# Shaping a nanobody against a DUF2927 protein

Our target was a DUF2927 domain-containing protein from Bacteroidota: MKTFYYKLFALLFIVTLTFSSCSSDDSTEPDGMENPDENGLTDYQKDVVTYFKEVALGFEFGNASRITRKWNTDMKIFVDGTPSTALRDELDRIIAEINALTTDGFMIEIVQDQNESNYFIFFGSGNDYASIYPDQSSFVVNNWGLFSVFWNGNNELNGGHMYVDIVRANEAAQKHLLREELTQSLGLARDSSRYQDSIFQAAWTTTNEYATIDTDLIRLLYHPEMEIGLDDTTVETLLIAILTAP

Our starting nanobody, numbered sequentially along its chain, was: EVQLVESGGGVVQPGGSLRLSCAASGFKIYYHYMHWVRQAPGKGPEWVSSINPFTGSTLYADSVKGRFTISRDNSKNTLYLQMNSLRPEDTALYYCARTLDIQGGNPTDPGYIAYSSQGTLVTVSS

A model of the two together, with the target as the first chain:
């Protein structure tokens, strides 16, 4: 039973994903920002609600319940390994972008002392990462970026670690993985095939910027009214209230 | 190879004290949520205590609060459980463990604990 969940699980999903590429064109219709539905949502806002539920409820691996989780303390990053100057500059840029989107008081900062950190980013090889975190040894073979986040009994995220492979990945891929894994560690932890240009795209891409819908998901998860512990139904109710507020 | 080896168990009178040790090899305990878990004869596992790798903060089951203290010595790669004011109901096989980390987890939930050791027996009897 060791394992790993599963490239096999993901492989089955990949076959389905090629079919869903065709339906992505329908999602590029002009949003009816001026034509709200019975709940007061435009077409784009309905897309945001759907996408939030696909991405923010639970995790791709493991058995965690499918609820909202977010950080309730600042994320304090300790950086280890040998990132290039370009990759360190990119980390600073991503942090600034995330901090500009969050409005509930959550902030990300880099700390110089590991003992002051609650989040560890390792830039190196998958094998070196697995020597620190042995449970990742089966995952690093096929994954050039990984993250893990920990939560307490109230489902508040308060610690974690990630890696970006600087041996197998070129600079563009390193920047992509850095953005993807850090963003997913905010509680946006599931992949989706729905939008080709989204940082949450299940297929491998070299996307190095947030799509508009990606920034809306971050802003909504870290909105002052967003609650921890909401499931599919209860989060939808709250999202409608947030999106339709005066 | 990941190994956890417990020691320090034994027979003690009620009210007495013991200190358990857990020597880790194959990984550094500094980076991991570490736990003590116990299993009384004929019963299921019971979580006892945890230490957070980032802050060093500790958490205890209500049944042991104020009597037990978890600590670690990172230079020796060793986890400790100081057990004071022992009671007959503390009689159990004691294990140390780390949190199983698939994509993270809840360190306070026994379902996220990776069990990989034989334990050390503590018997509290007059």
């Amino acid at each position: 039973m060791k394992t790993f969940y599963y490239k096999l699980f993901a492989l089955l999903f990949i076959v389905t994903l090629t079919f869903s590429s065709c339906s992505s064109d329908d999602s590029t219709e002009p949003d009816g920002m001026e034509n709200p539905d019975e709940n007061g949502l435009t077409d784009y806002q309905k897309d945001v609600v759907t996408y939030f539920k696909e991405v923010a409820l639970g995790f791709e691996f493991g058995n965690a319940s499918r609820i909202t989780r977010k950080w309730n303390t600042d994320m304090k990053i300790f950086v280890d390994g040998t990132p290039s100057t370009a990759l360190r500059d990119e980390l600073d840029r991503i942090i600034a972008e995330i901090n500009a989107l969050t409005t509930d008081g959550f902030m990300i900062e880099i700390v110089q002392d590991q003992n002051e950190s609650n989040y560890f980013i390792f830039f190196g090889s998958g094998n070196d990462y697995a020597s620190i975190y042995p449970d990742q040894s089966s995952f690093v073979v096929n994954n050039w970026g990984l993250f893990s986040v920990f939560w307490n009994g109230n489902n508040e995220l308060n610690g974690g670690h990630m890696y970006v492979d600087i041996v197998r990945a070129n600079e563009a891929a390193q920047k992509h993985l850095l953005r993807e894994e850090l963003t997913q560690s905010l509680g946006l932890a599931r992949d989706s095939s729905r939008y080709q240009d989204s940082i949450f795209q299940a297929a491998w891409t070299t996307t190095n910027e947030y799509a508009t819908i990606d920034t809306d998901l971050i802003r909504l998860l870290y909105h002052p009214e967003m609650e921890i512990g909401l499931d599919d139904t209860t989060v939808e109710t709250l999202l409608i209230a947030i999106l339709t507020a005066p | 190879e990941v190994q956890l080896v417990e020691s320090g168990g034994g027979v003690v009178q009620p009210g007495g004290s013991l200190r358990l040790s857990c020597a880790a090899s194959g990984f550094k305990i500094y980076y991991h949520y570490m736990h003590w878990v116990r299993q009384a004869p004929g019963k299921g596992p019971e979580w006892v205590s945890s230490i957070n790798p980032f802050t060093g903060s500790t958490l205890y089951a209500d049944s042991v609060k104020g009597r037990f203290t978890i600590s670690r010595d990172n230079s020796k790669n060793t986890l400790y459980l100081q057990m004071n004011s022992l009671r007959p109901e503390d009689t159990a096989l004691y294990y140390c463990a780390r949190t199983l980390d698939i994509q993270g987890g809840n360190p306070t939930d026994p379902g996220y604990i990776a069990y990989s050791s034989q334990g050390t027996l503590v018997t509290v009897s007059s």

Every structure and every effect on binding described here was predicted by computer, and none was measured.

## CDR3 beside target Trp151

We began with a swap in the nanobody's CDR3 loop, asparagine 106 to threonine, and it was expected to give a far weaker binder. Asparagine had rested against target Trp151, whereas threonine hydrogen-bonded to it. Further along the loop, binder Asp101 lost target Phe150 and binder Ile102 lost target Phe61, although both found other contacts. Threonine branches close to the backbone, which may have strained the loop. We kept asparagine.

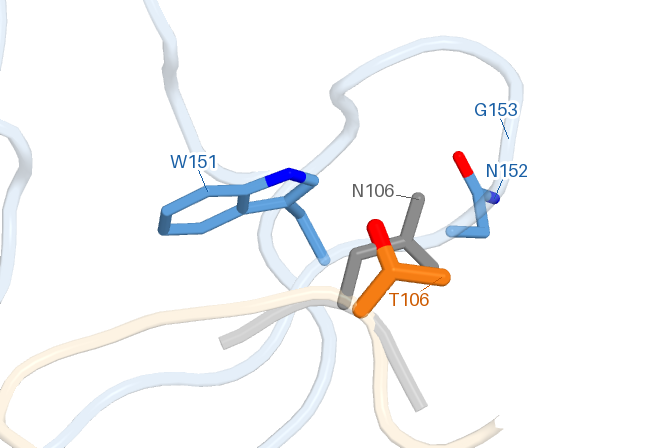
Asparagine 106 to threonine, with the old side chain in gray, the new one in orange, and target Trp151, Asn152 and Gly153 in blue. Each close-up shows one of several predicted models, with close polar atoms joined by dashes; the description keeps to bonds found in a majority of the models.

## The edges of CDR2 and CDR1

The next variant changed threonine 55 to aspartate and was expected to be a stronger binder. Neither side chain had a lasting contact with the target, so the contacts offered no explanation. Asp55 entered the working design, our best sequence so far and the base for the next swap.

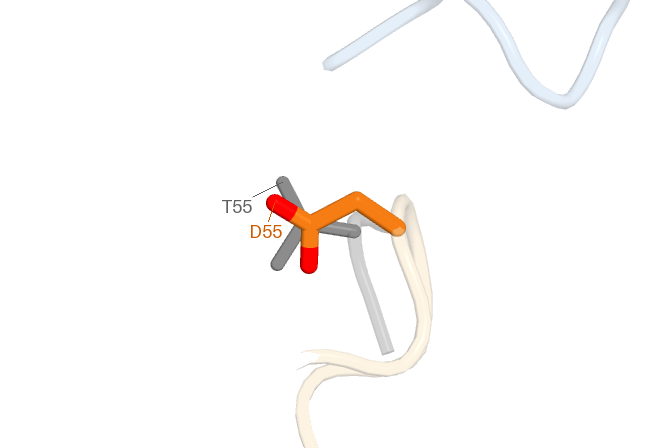
Threonine 55 to aspartate, with no target residue near enough to draw.

With isoleucine 29 to phenylalanine, we got what was expected to be a much weaker binder. This position had no persistent target contact either, but its neighbors shifted: binder Lys28 reached target Ile132, and binder Tyr31 hydrogen-bonded to target Asp80. Binder Asp101 also stopped packing against target Asp135. Perhaps the larger ring reshaped CDR1 from within. Isoleucine stayed.

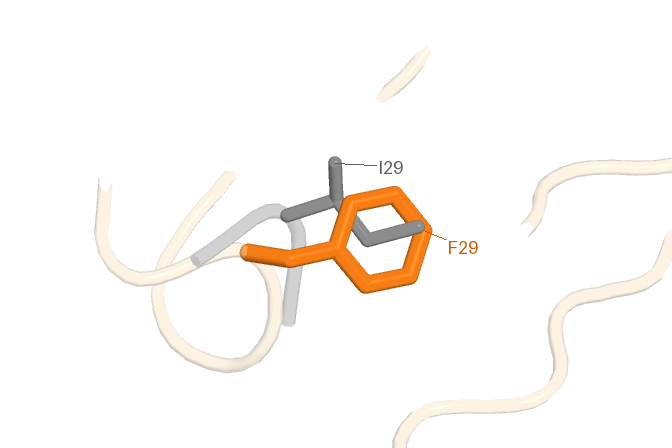
Isoleucine 29 to phenylalanine, with no target residue within drawing range.

## Around the target strand carrying Phe150

Two swaps then came together, proline 107 to isoleucine and isoleucine 113 to phenylalanine, and the result was expected to be a stronger binder. Proline had leaned on target Phe150. Isoleucine kept that contact, added target Asn152, and formed a backbone hydrogen bond with the backbone of target Trp151. That made chemical sense, since proline has no backbone NH to donate.

At position 113, isoleucine had only grazed target Tyr6, and phenylalanine found no consistent partner. The visible gains were at 107, but neither swap was tested alone, so the credit belonged to the pair. Both joined the working design.

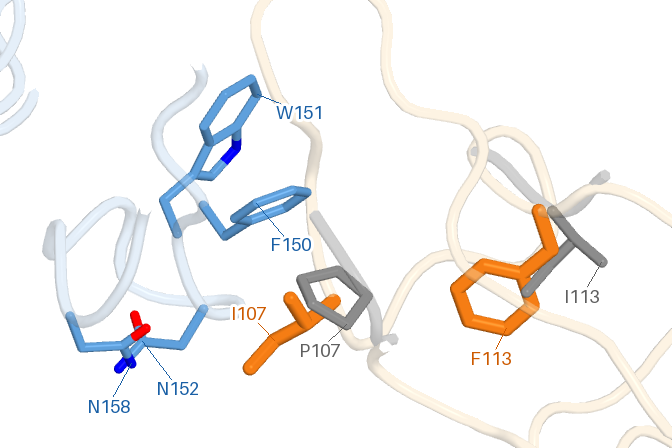
Proline 107 to isoleucine and isoleucine 113 to phenylalanine, with target Phe150, Trp151, Asn152 and Asn158.

Changing tyrosine 33 to phenylalanine left the expected binding about the same. Either ring lay against target Phe150, which suggested that the hydroxyl added little here. The working design retained tyrosine.

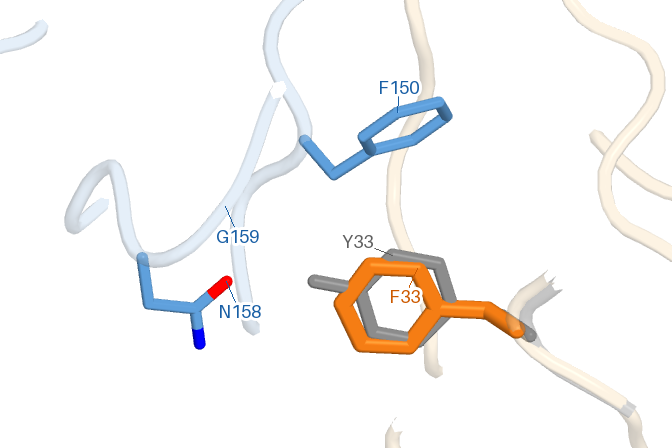
Tyrosine 33 to phenylalanine, beside target Phe150, Asn158 and Gly159.

The variant carrying glycine 111 to alanine was expected to be a comparable binder. Neither residue engaged the target steadily, and there was apparently room for a methyl group that had nothing to grip. We continued with glycine.

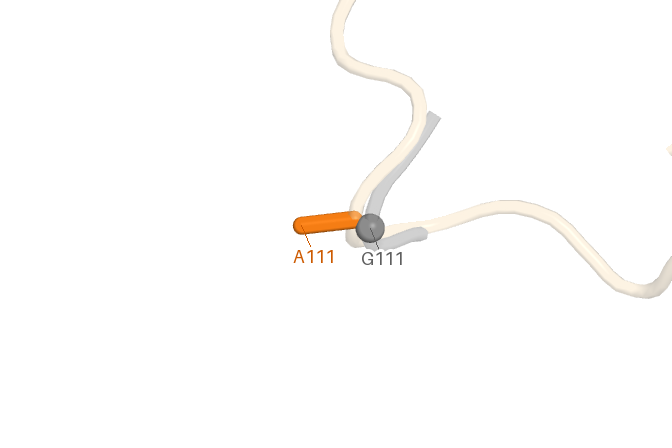
Glycine 111 to alanine, with no target residue close enough to appear.

Next came glycine 104 to proline, expected to make a far weaker binder. Glycine had skimmed the target strand from Ser148 to Trp151, while proline pressed against target Phe59, Val149 and Trp151. But binder Asp101 lost its hydrogen bonds to target Gln136 and Ser148, left target Phe150, and sat near the like charge of target Asp135. Proline restricts the backbone, so its local contacts probably came at the cost of the loop's overall fit. The swap was dropped.

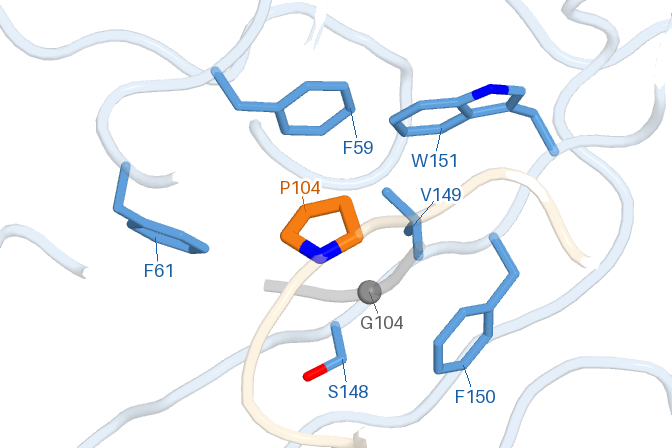
Glycine 104 to proline, with target Phe59, Phe61 and Ser148 through Trp151.

Another variant combined aspartate 55 to threonine with isoleucine 107 to aspartate, and it was expected to be a much weaker binder. Asp55 had by now been brushing target Asn115, and threonine lost even that. Asp107 preserved the backbone bond to target Trp151 and the contact with Asn152, but gave up target Phe150.

A carboxylate is a poor substitute for a hydrocarbon against an aromatic face, which may explain part of the loss. However, this variant also undid the earlier gain at 55, so we could not divide the blame. Asp55 and Ile107 remained.

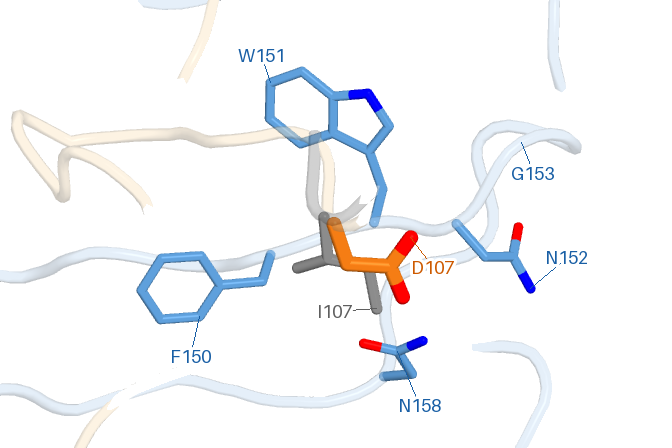
Isoleucine 107 to aspartate, near target Phe150, Trp151 and Asn152.

## The middle of CDR3

After the swap of glutamine 103 to glutamate, the nanobody was expected to be about as strong a binder as before. Both side chains nestled against target Phe59 and Phe61 and hydrogen-bonded to the backbone of target Glu60 and Phe61. The main-chain pairing with target Val149 also survived, and glutamate added some packing against Glu60. Length and shape seemed to matter more than charge here. We stayed with glutamine.

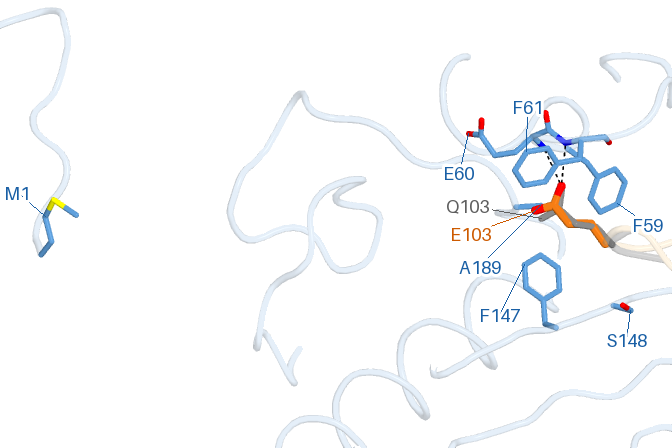
Glutamine 103 to glutamate, among target Phe59, Glu60, Phe61 and Phe147.

A weaker binder was expected from aspartate 101 to threonine. The aspartate side chain had hydrogen-bonded to target Gln136, Ser148 and His161, linking a helix to the nearby strands. Threonine's side chain instead bonded to target Asp135 and lay against target Tyr133, Phe150 and His161, while its backbone bonded to Asp135, Gln136 and Ser148. It was still well surrounded, but a hydroxyl apparently could not replace the carboxylate's network. Aspartate was retained.

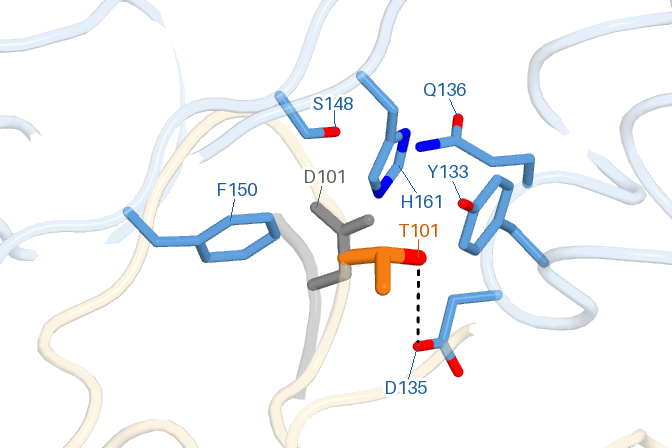
Aspartate 101 to threonine, with target Tyr133, Asp135, Gln136, Ser148, Phe150 and His161.

We then saw glycine 105 to tyrosine, a variant expected to be a far weaker binder. Glycine had paired its backbone with those of target Val149 and Trp151. Tyrosine kept that pairing and added a contact with target Phe150. Meanwhile, binder Thr99 and Asp101 both lost Phe150, and Asp101 lost its side-chain bond to target Gln136. The new ring seemed to displace useful neighbors, and it was not carried forward.

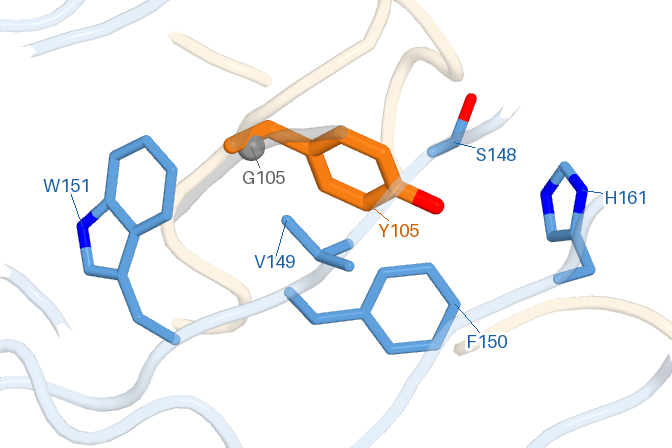
Glycine 105 to tyrosine, beside target Ser148 through Trp151 and His161.

At the same position, glycine 105 to leucine was also expected to yield a much weaker binder. Again the backbone pairing held and the side chain reached target Phe150. This time binder Asp101 lost its side-chain bonds to target Gln136 and Ser148 and lay close to the negative charge of target Asp135. An aromatic and an aliphatic residue had both disturbed the same network, pointing to bulk or the loss of glycine's flexibility as the likely cause. Glycine stayed.

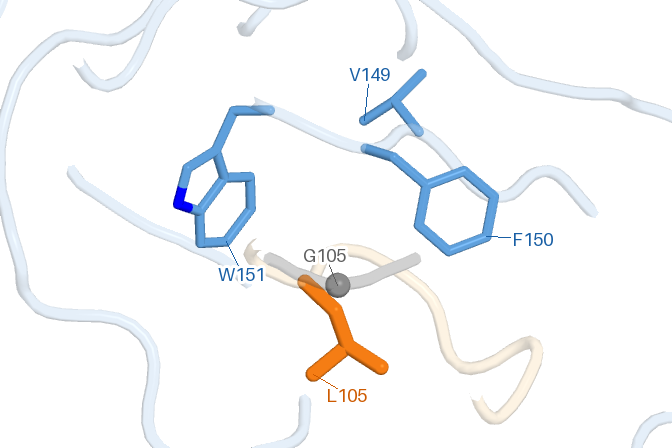
Glycine 105 to leucine, beside target Val149, Phe150 and Trp151.

Asparagine 106 to serine produced a variant expected to be neither a stronger nor a weaker binder. Serine sat against target Trp151 just as asparagine had, and new contacts elsewhere, including binder Gln103 with target Phe147, brought no clear benefit. Serine is threonine without the methyl branch, so this supported the idea that branching had caused the earlier trouble. Asparagine remained in place.

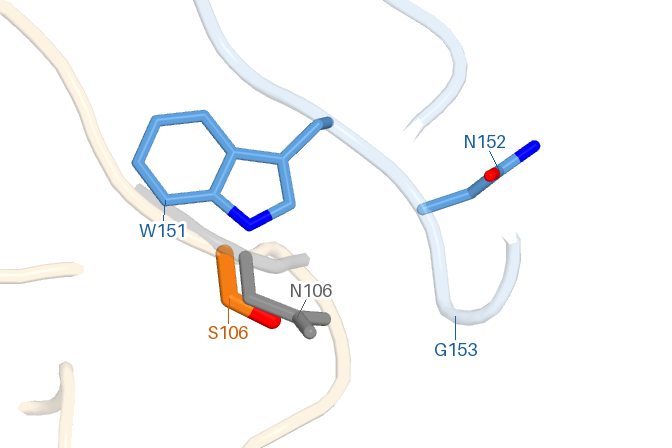
Asparagine 106 to serine, with target Trp151, Asn152 and Gly153.

When aspartate 101 to serine was paired with isoleucine 102 to tyrosine, the nanobody was expected to be a weaker binder. Ser101 held target Asp135, Gln136 and Ser148 through its backbone only, without aspartate's side-chain bonds or its contact with target Phe150. Position 102 traded target Phe61 for Phe139 and gained backbone bonds to Gln136 and Ser148. The result fitted a need for the carboxylate at 101, although tyrosine might have contributed. Neither swap was kept.

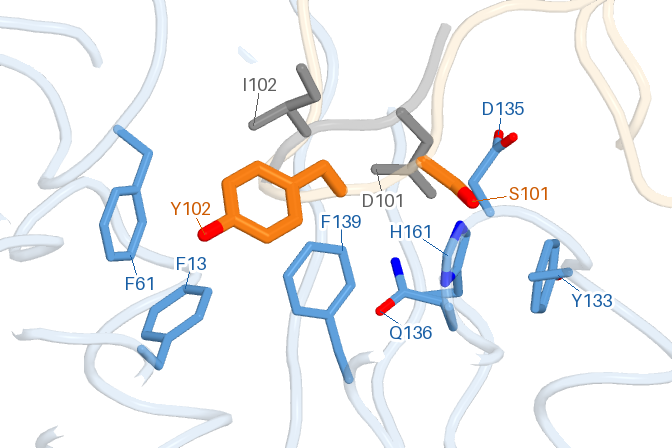
Aspartate 101 to serine and isoleucine 102 to tyrosine, with target Phe61, Asp135, Gln136, Phe139 and His161.

## CDR2 and the flank of CDR3

Back in CDR2, asparagine 52 to alanine was expected to make a stronger binder. Neither residue held on to the target directly, but the surroundings changed. Binder Tyr30 regained contacts it had made in the starting design, touching target Gln114 and hydrogen-bonding to Asn115. The backbone of binder Tyr31 bonded to target Tyr133, while binder Phe54 left target Asn118 and Tyr119. The smaller residue may have let CDR1 and CDR2 settle more comfortably. Ala52 joined the working design.

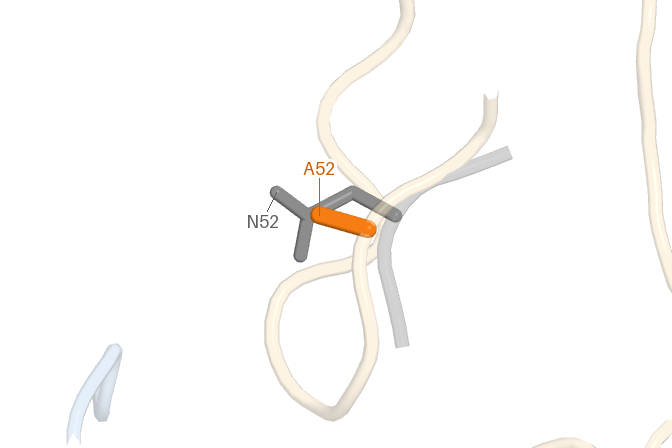
Asparagine 52 to alanine, with no target residue near enough to show.

The swap of tyrosine 112 to arginine gave a variant expected to be a far weaker binder. Tyrosine had rested against target Trp151, whereas arginine made only a glancing contact with target Gly62. Binder Asp101 again lost its side-chain bonds to target Gln136 and Ser148 and came near the like charge of Asp135. The aromatic contact may therefore have braced the whole loop. We kept tyrosine.

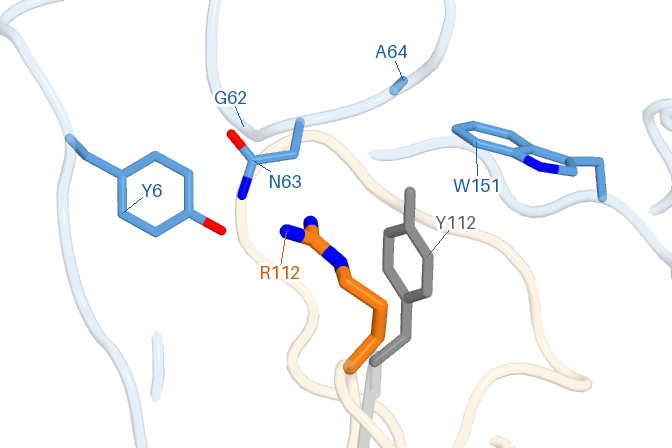
Tyrosine 112 to arginine, with target Gly62, Asn63, Ala64 and Trp151.

## The interface as a whole

The best design overall carried asparagine 52 to alanine, threonine 55 to aspartate, proline 107 to isoleucine and isoleucine 113 to phenylalanine. It was expected to be a far stronger binder than the starting nanobody, and its interface was predicted with confidence.

Its sequence was: EVQLVESGGGVVQPGGSLRLSCAASGFKIYYHYMHWVRQAPGKGPEWVSSIAPFDGSTLYADSVKGRFTISRDNSKNTLYLQMNSLRPEDTALYYCARTLDIQGGNITDPGYFAYSSQGTLVTVSS

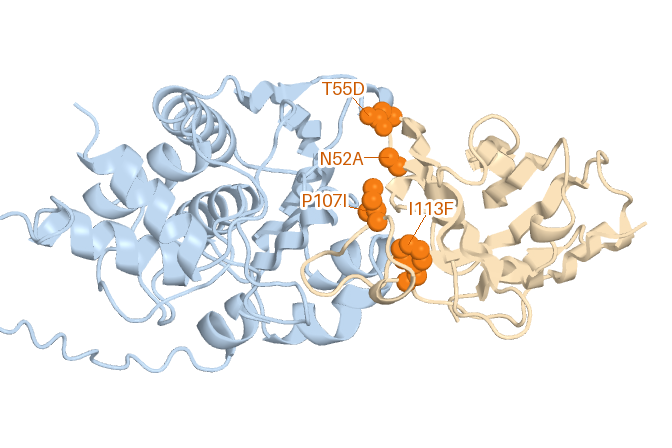
The final complex, with the target in pale blue, the nanobody in pale orange, and the side chains that differ from the start as orange spheres.

So what did this target want from a binder? The predictions favored a CDR3 that paired its backbone with target Val149 and Trp151 through binder positions 103, 105 and 107. They favored aspartate at 101 for its bonds to target Gln136, Ser148 and His161, glutamine or glutamate at 103, and glycine at 104 and 105. Asparagine or serine suited 106, and tyrosine suited 112, both beside target Trp151. Target Phe150 was well served by an aromatic ring at 33 and by Ile107, which arrived together with Phe113.

Around that core, binder Tyr30, Tyr31, His32 and Phe54 supplied further contacts, and binder Arg98 formed a salt bridge with target Asp135, though none of these was varied. The predictions also preferred Ile29, Ala52 and Asp55, despite their having little or no direct contact.

They disfavored phenylalanine at 29, a small hydroxyl side chain at 101, proline at 104, bulk at 105, threonine at 106, arginine at 112, and possibly aspartate at 107. Above all, they favored keeping the Asp101 network intact over adding contacts that disturbed it.